# Reading a minibinder interface on a bacterial nucleotidyltransferase

The binder covers a mostly helical surface of a bacterial nucleotidyltransferase, with basic side chains at one end, glutamines and a tyrosine in the middle, and leucines at the other end. The binder has 88 residues and meets this surface mainly through its second and third helices.

Target sequence: MSNDIRWQQRFFNYQKALKQLKAGVDLSAQRELSLLEKQGIIQAFEYTHELAWKTMKDFLDYKGSTEQIYGSKDATRQAFLMGLIAHGEDWMRMILSRNLTSHTYDEKTVEEIVNEVLGNYSFRFEELEQKLSTLLKEESL

Starting binder: MSSSSSSEFFREVLAALLAASNVVSSEEAEEYVATLRTQMSLIEAMLEDAKNSKDEEDILEDVEAAKKRHERRGRRVAKMIEKKARNQ

In silico complex, binder last:
């Protein structure tokens, strides 16, 4: 599975990160998560989101986007406008949640972010994975 | 010998969590550190893929930044648990 296309290389790492996040989501469906398991969800979310927006940036660059992408907000906006993602408000809320994890670790904030990851953001990541998988198959044809 | 700060990082976090036995069990502490190791392995795998790529230098910067953020978060979690243990 070696290739030289940057968005595809990063997409493979995105898929690996999402698999780990989904393992945590699956666990939450079986039982209540411990304090440390919730912290693990937060860390998996951060890494998955970083790979998501950087993959979106790499894809947009590959398709010849002329707009500069200065960060996750720009990448998210342009990905939404191109139809790479839906639910733009959920993706923008992810950015706010990501910033909160950088500044506070109190139990109430952790609980709120974990609930959003488990009930919302994980589905947005799966939707992106499915979309990019389809686009990957189109490139190999 | 310990030029790899990652080994020291995992031991540091585990030791802090084990010292907070009134807040987290040893099984929870070891499971959390195992999660950190798996995530570090994913980050490091990005560099291995990049060694066959002309974009290696950019990816190396991304990997090093991601490793630093990952370690910083693990240490902050450990400090939060230690603080919680003192307040019990």
């Amino acid at each position: 599975m070696s290739n030289d296309i940057r968005w595809q290389q990063r997409f493979f790492n995105y898929q690996k990160a999402l698999k780990q996040l989904k393992a945590g989501v699956d666990l939450s469906a079986q039982r209540e998560l411990s304090l440390l398991e919730k912290q693990g969800i937060i860390q998996a979310f951060e890494y998955t989101h970083e790979l998501a927006w950087k993959t979106m940036k790499d894809f947009l660059d590959y398709k010849g986007s002329t707009e500069q992408i200065y960060g996750s907000k720009d990448a998210t906006r342009q990905a939404f406008l191109m139809g790479l993602i839906a639910h733009g408000e959920d993706w923008m809320r992810m950015i706010l949640s990501r910033n909160l994890t950088s500044h506070t670790y109190d139990e109430k904030t952790v609980e709120e972010i974990v609930n959003e990851v488990l009930g919302n953001y994980s589905f947005r990541f799966e939707e992106l994975e499915q979309k990019l998988s389809t686009l990957l198959k189109e490139e190999s044809l | 010998m310990s030029s790899s700060s990652s080994s020291e990082f995992f031991r540091e976090v585990l030791a802090a969590l084990l010292a907070a036995s009134n807040v987290v069990s040893s099984e929870e502490a070891e499971e959390y550190v195992a999660t950190l190791r798996t995530q570090m392995s994913l980050i490091e795998a990005m560099l291995e893929d990049a060694k066959n790529s002309k974009d290696e230098e950019d990816i190396l910067e991304d990997v090093e930044a991601a490793k630093k953020r990952h370690e910083r978060r693990g240490r902050r979690v450990a400090k939060m648990i230690e603080k919680k243990a003192r307040n019990q």

Every structure and binding effect here is computed, not measured. Each mutant is made from, and compared with, the current lead, meaning the best design so far.

## Helix 3 and its neighbors

Binder I59, in helix 3, has no steady contact with the target. What does I59L do?

Result: Predicted affinity is essentially unchanged, and the mutation is not kept. L59 rests against target R6, which also gains a hydrogen bond from binder S53, but these contacts bring no clear benefit.

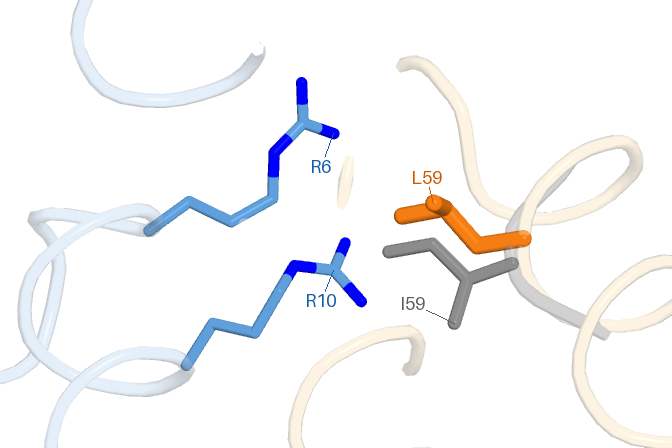
I59L near target R6 and R10, with the old binder laid onto the new pose (old side chain gray, new one orange, target residues blue). Here and below, any dashes link polar atoms that lie close in one sampled model; the text goes by what most predictions agree on, which may be fewer bonds.

Binder R69, R73 and K84 form salt bridges with target E50, E46 and E107, respectively, and binder R76 hydrogen-bonds to the backbone of target S102. What follows from R69E, R73E, R76M and K84Q together?

Result: The mutant ranks lower and cannot be placed reliably on the target. Removing or reversing positive charges opposite glutamates probably hurts, though no single mutation can be blamed.

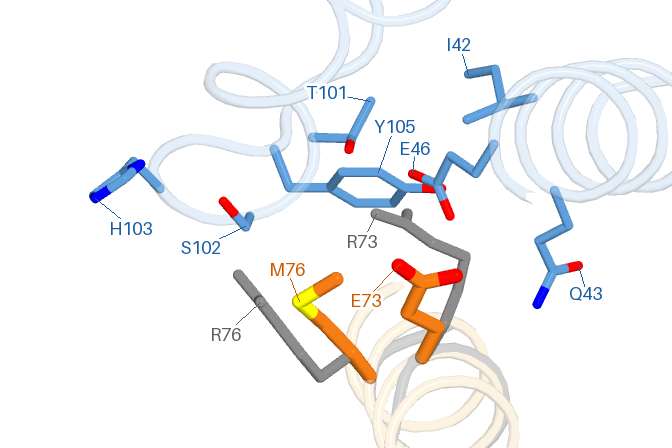
R73E and R76M near target E46, T101, S102 and Y105.

Binder H70 only grazes target Q43. How does H70W fare?

Result: Computed binding goes down. The binding mode is uncertain, so crowding by the larger ring is only a possible explanation.

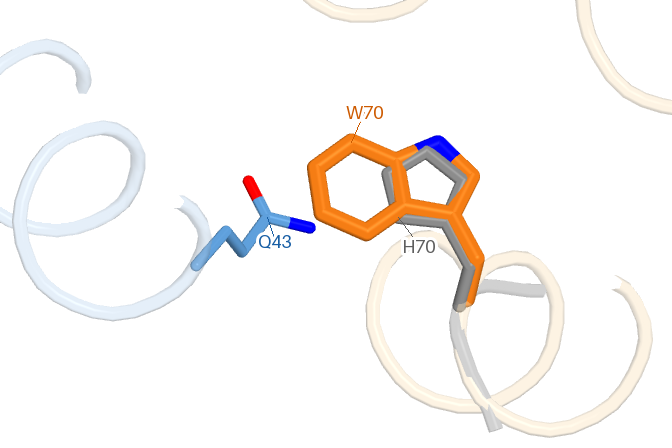
H70W beside target Q43.

Binder D62 forms salt bridges with target R10 and K54. What is the effect of D62Q?

Result: Predicted affinity decreases, and no dependable pose emerges. A neutral amide cannot form salt bridges, which suggests that this basic patch needs a negative partner.

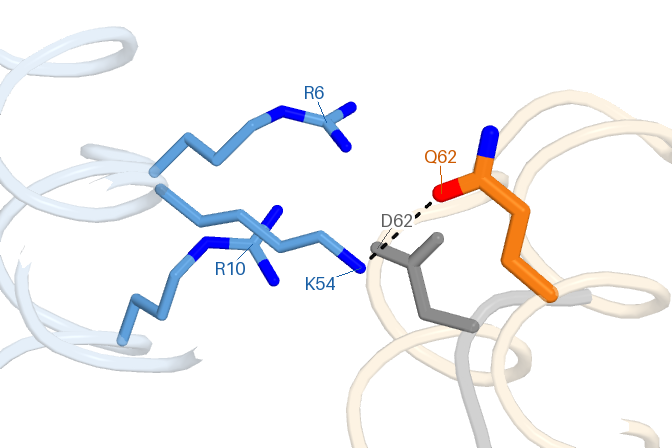
D62Q with target R6, R10 and K54.

## Helix 2 and the middle of the site

Binder M46 lies against target N13, Y47 and L51. Binder A29 and G74 brush target L36 and Q43, respectively, while binder V23 has no lasting contact. What happens with V23D, A29Q, M46Y and G74S?

Result: The mutant is predicted to bind far more weakly, and its placement is unresolved. Added bulk may disturb the fit, but the four effects cannot be separated.

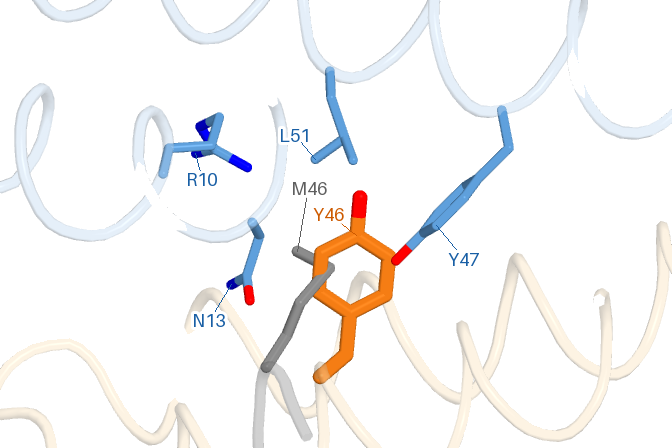
M46Y near target R10, N13, Y47 and L51, with the mutant laid onto the earlier design's pose.

Binder A45 makes glancing contact with target K16. What does A45S do?

Result: Predicted affinity increases greatly, and this mutant becomes the current lead. S45 hydrogen-bonds to target N13. Binder M46 trades target Y47 for R10, and binder I43 loses its backbone hydrogen bond to that tyrosine. The hydroxyl probably anchors helix 2 to a polar surface while adding little bulk.

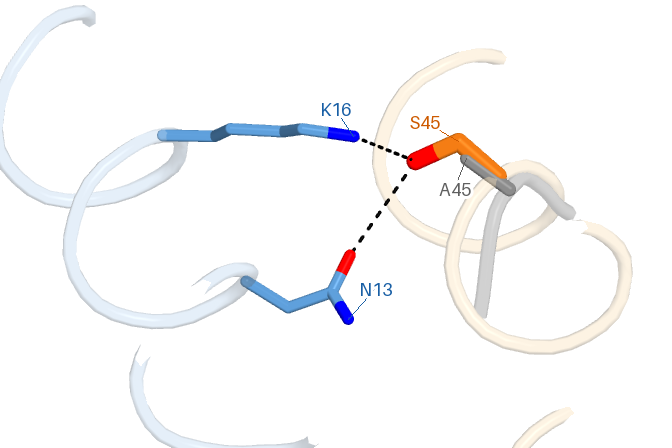
A45S with target N13 and K16.

Binder Y32 touches target L36, Q39 and Q43, and binder Q39 hydrogen-bonds to target Q20. Binder S53 skims target D4 and Q9, while binder R73 pairs with target E46 among other contacts. How do Y32L, Q39T, S53H and R73K fare together?

Result: Computed binding goes down sharply, with no trustworthy pose. Shortening several interface side chains may leave their partners out of reach, but none is tested alone.

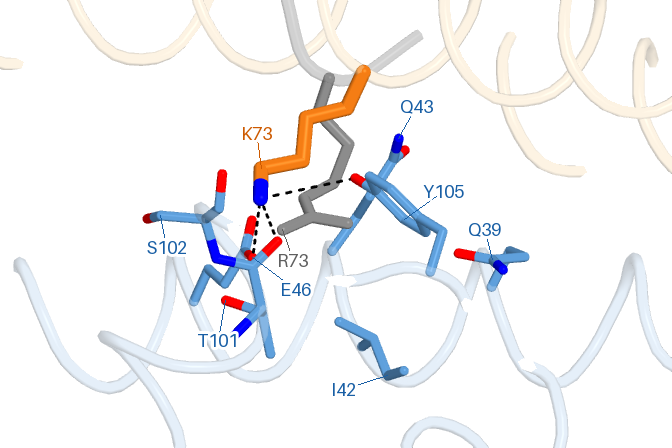
R73K near target Q43, E46, T101 and Y105.

## Around the basic patch and across to helix 2

In the current lead, which carries A45S, binder I59 rests against target R6. What does I59L do here?

Result: The mutant ranks far lower. L59 only brushes target R6 and R10, and binder M46 loses target R10, although binder H70 gains a hydrogen bond to target Y47. The same mutation is neutral in the starting design, so its effect seems to depend on how the binder is seated.

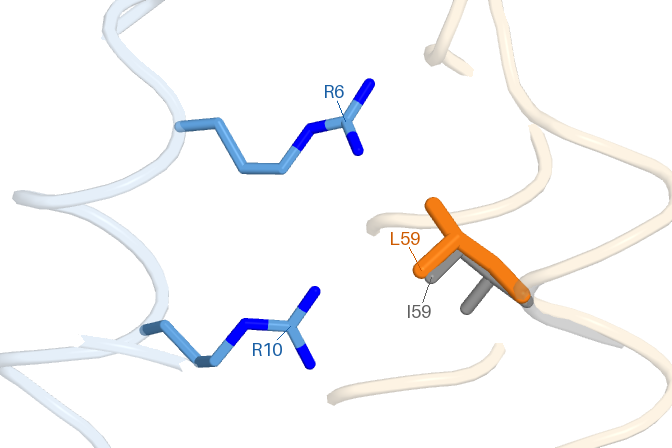
I59L near target R6 and R10, with the old binder laid onto the new pose.

Binder E28 grazes target S34 and L36, and binder I43 touches target Y47. Binder D62 pairs with target R10 and K54, and binder I81 covers target L35 and L36. What comes of E28Q, I43L, D62N and I81Y?

Result: The set is predicted to destabilize the complex greatly. Q28 and Y81 keep the old contacts, L43 loses its partner, and N62 hydrogen-bonds to target K54 without the salt bridges. Binder M46, D55 and R76 also lose contacts. The missing charge at position 62 is a plausible contributor, as with D62Q, but is not isolated here.

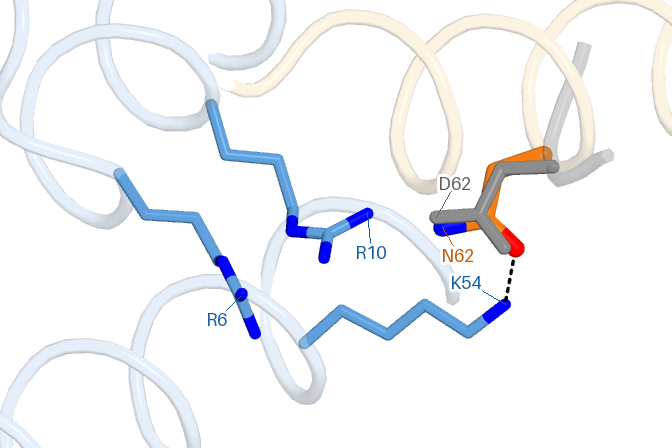
D62N with target R6, R10 and K54.

Binder D58 forms a salt bridge with target R6. What is the effect of D58E?

Result: Computed binding stays about level, and the current lead stands. E58 makes the same salt bridge, so either length of acid appears to fit.

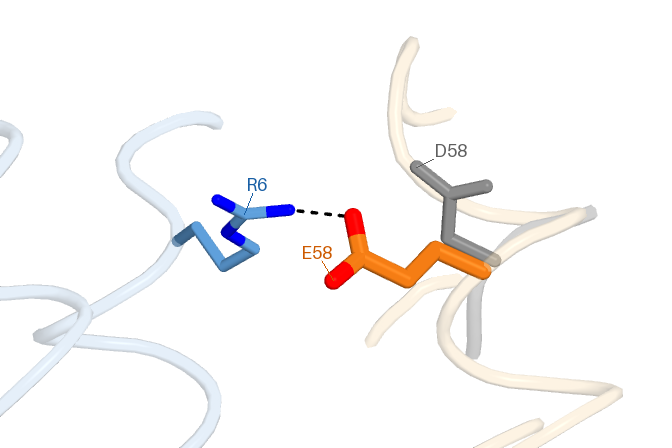
D58E beside target R6.

Binder L36, in helix 2, has only marginal contact with target Q43. How does L36S fare?

Result: Predicted affinity decreases steeply. S36 has no steady partner, and binder Y32, S45 and M46 lose their links to target Q39, N13 and R10, respectively. The leucine may support the binder's own fold and so position helix 2.

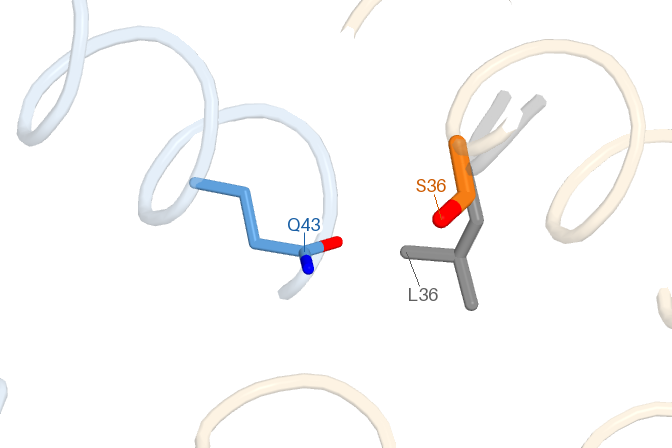
L36S near target Q43.

Binder E56, early in helix 3, makes no persistent contact with the target. What does E56D do?

Result: The mutant is predicted to bind much more weakly. D56 gains a salt bridge with target R6, but binder S45, M46 and R76 lose interactions with target N13, R10 and S102, respectively. The new pairing may draw the binder away from a better overall fit.

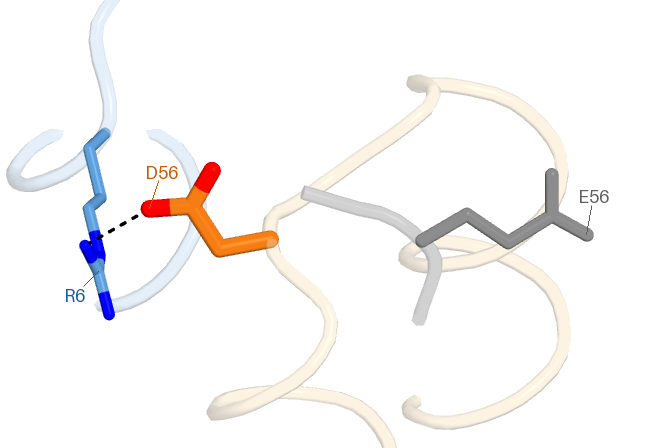
E56D near target R6, with the old binder laid onto the new pose.

Binder D55 lies against target R6 and forms a salt bridge with it. What happens with D55E?

Result: Computed binding goes down by a wide margin. E55 hydrogen-bonds to target Q9 instead, and binder S45 and M46 again lose their links to target N13 and R10. The charge is the same, so the extra length is the likely problem.

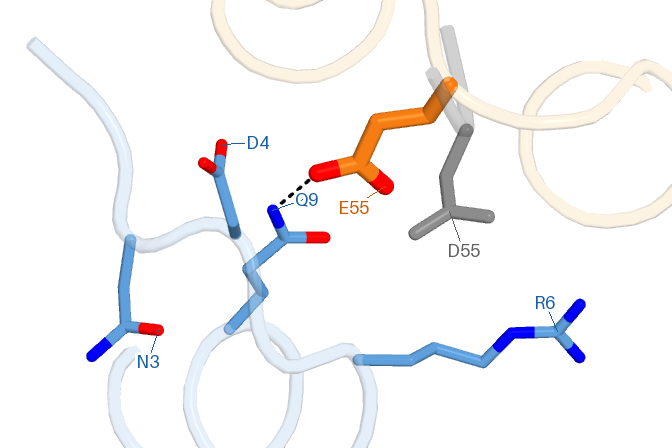
D55E with target D4, R6 and Q9.

## The polar center and its flanks

Binder M46 now contacts target R10, N13 and L51. What is the effect of M46H?

Result: The mutation is predicted to stabilize the complex and joins A45S in the current lead. H46 touches target R10 and N13, while binder Q39 and K54 gain hydrogen bonds to the backbone of target G40 and D4, respectively. A compact polar ring may suit these polar neighbors better than methionine does.

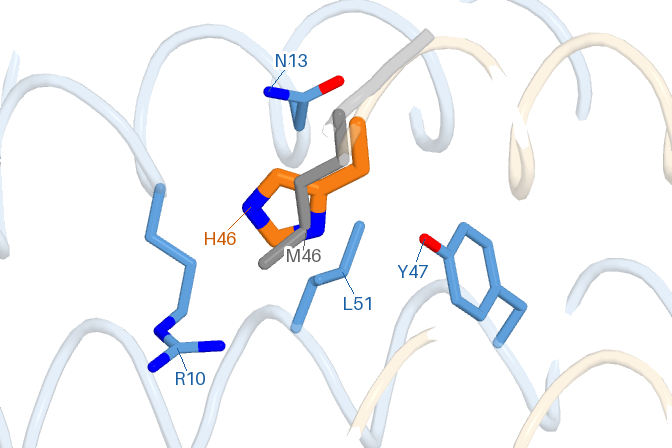
M46H with target R10, N13, Y47 and L51.

Binder S21 and S26 have no steady target contacts, and binder T38 grazes target Q20. Binder R73 pairs with target E46 and touches target I42, Q43 and T101. How do S21G, S26R, T38S and R73S fare together?

Result: The mutant is predicted to bind more tightly, and all four mutations enter the current lead. S38 and S73 hydrogen-bond to target Q20 and Q43, respectively, and binder K84 settles against target E107. G21 and R26 make no lasting contact. The serines may suit the glutamines, but the credit cannot be divided. The R73 salt bridge is evidently dispensable in this combination.

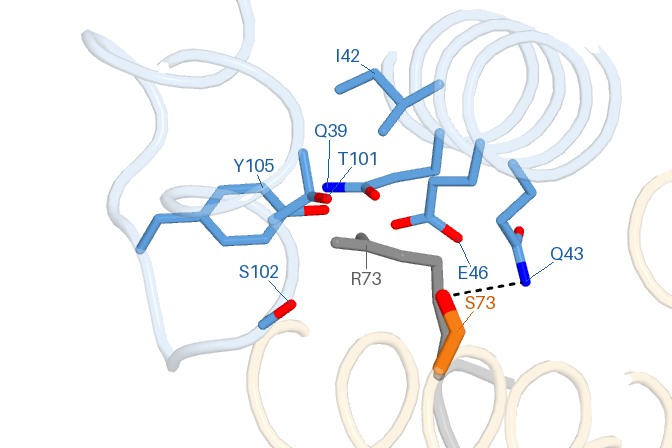
R73S near target Q43, E46, T101 and Y105.

Binder D58 still pairs with target R6. What does D58E do in this background?

Result: The mutant ranks about the same and is not carried forward. E58 retains the salt bridge, which probably explains the tolerance. A new backbone hydrogen bond from binder S38 to target Q20 brings no clear gain.

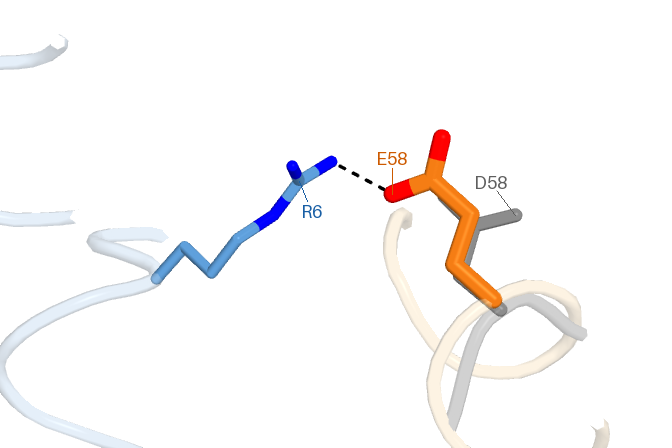
D58E beside target R6.

Binder R76 hydrogen-bonds to the backbone of target T101 and S102 and lies along target H103 and T104. What follows from R76F?

Result: Predicted affinity decreases greatly, and the binder adopts a different pose, with F76 against target L36, G40 and Q43. A phenyl ring cannot donate hydrogen bonds, so the mutation probably removes an anchor that orients helix 3.

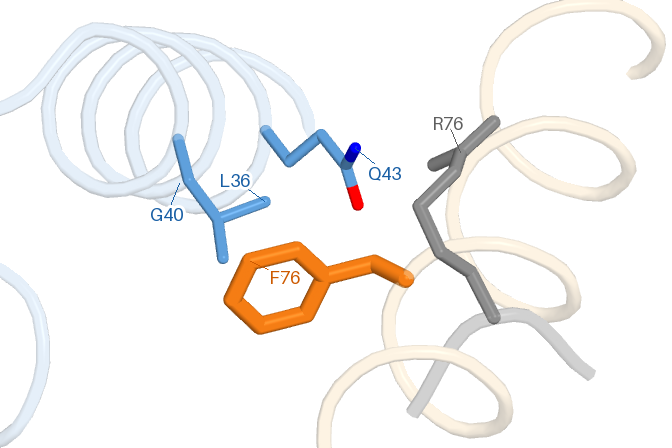
R76F near target L36, G40 and Q43, with the old binder laid onto the new pose.

Binder S7 has no steady partner, while binder S38, D55 and V77 engage target Q20, R6 and Q39, respectively. What comes of S7E, S38P, D55G and V77T?

Result: The mutant ranks far lower. E7 and G55 lack stable contacts, P38 only skims target Q20, and T77 hydrogen-bonds to target Q39. Binder E56 and I59 pick up target R6, but binder S45 and D49 lose hydrogen bonds to target K16 and N13, respectively. Proline and glycine may weaken their helices as well as remove contacts, though neither is isolated.

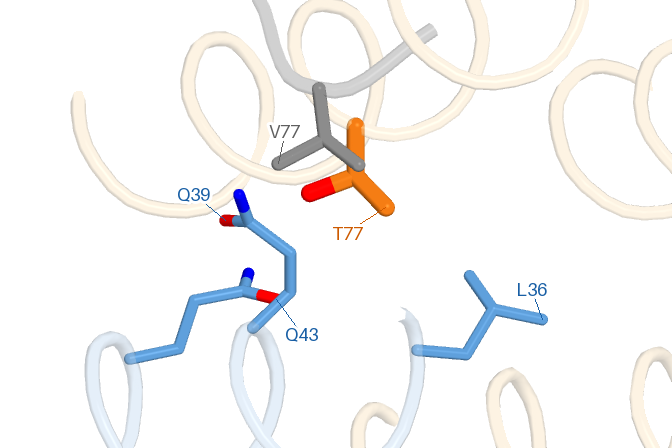
V77T with target L36, Q39 and Q43.

## The whole interface

The best design carries S21G, S26R, T38S, A45S, M46H and R73S. It ranks far higher than the start, and its interface is predicted with confidence.

Final binder: MSSSSSSEFFREVLAALLAAGNVVSREEAEEYVATLRSQMSLIESHLEDAKNSKDEEDILEDVEAAKKRHERSGRRVAKMIEKKARNQ

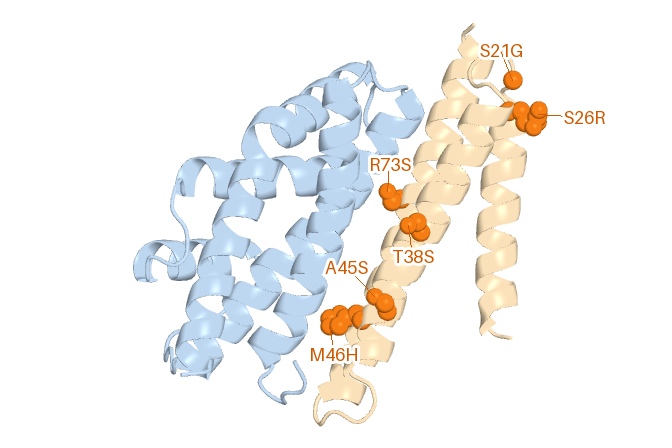
The final complex, with the target pale blue, the binder pale orange and side chains that differ from the start as orange spheres.

The predictions favor compact polar side chains across the middle of the site: binder S38, S45, H46 and S73 opposite target Q20, K16, N13 and Q43, respectively. Of these, only S45 and H46 are supported by single mutations. The target's basic patch favors acids, with binder D62 between target R10 and K54, and target R6 met by a short aspartate at binder position 55 and either acid at 58.

Binder R76 supplies hydrogen bonds to the backbone of target T101 and S102, while binder R69 and K84 pair with target E50 and E107. Nonpolar contact comes from binder L42, I43 and A66 on target Y47, and from binder V24, Y32 and I81 around target L36.

The predictions argue against neutralizing binder D62, lengthening D55, shortening E56, putting phenylalanine at 76 or serine at 36, and introducing I59L once S45 is present. They favor a new contact only when it suits the fit of the whole interface.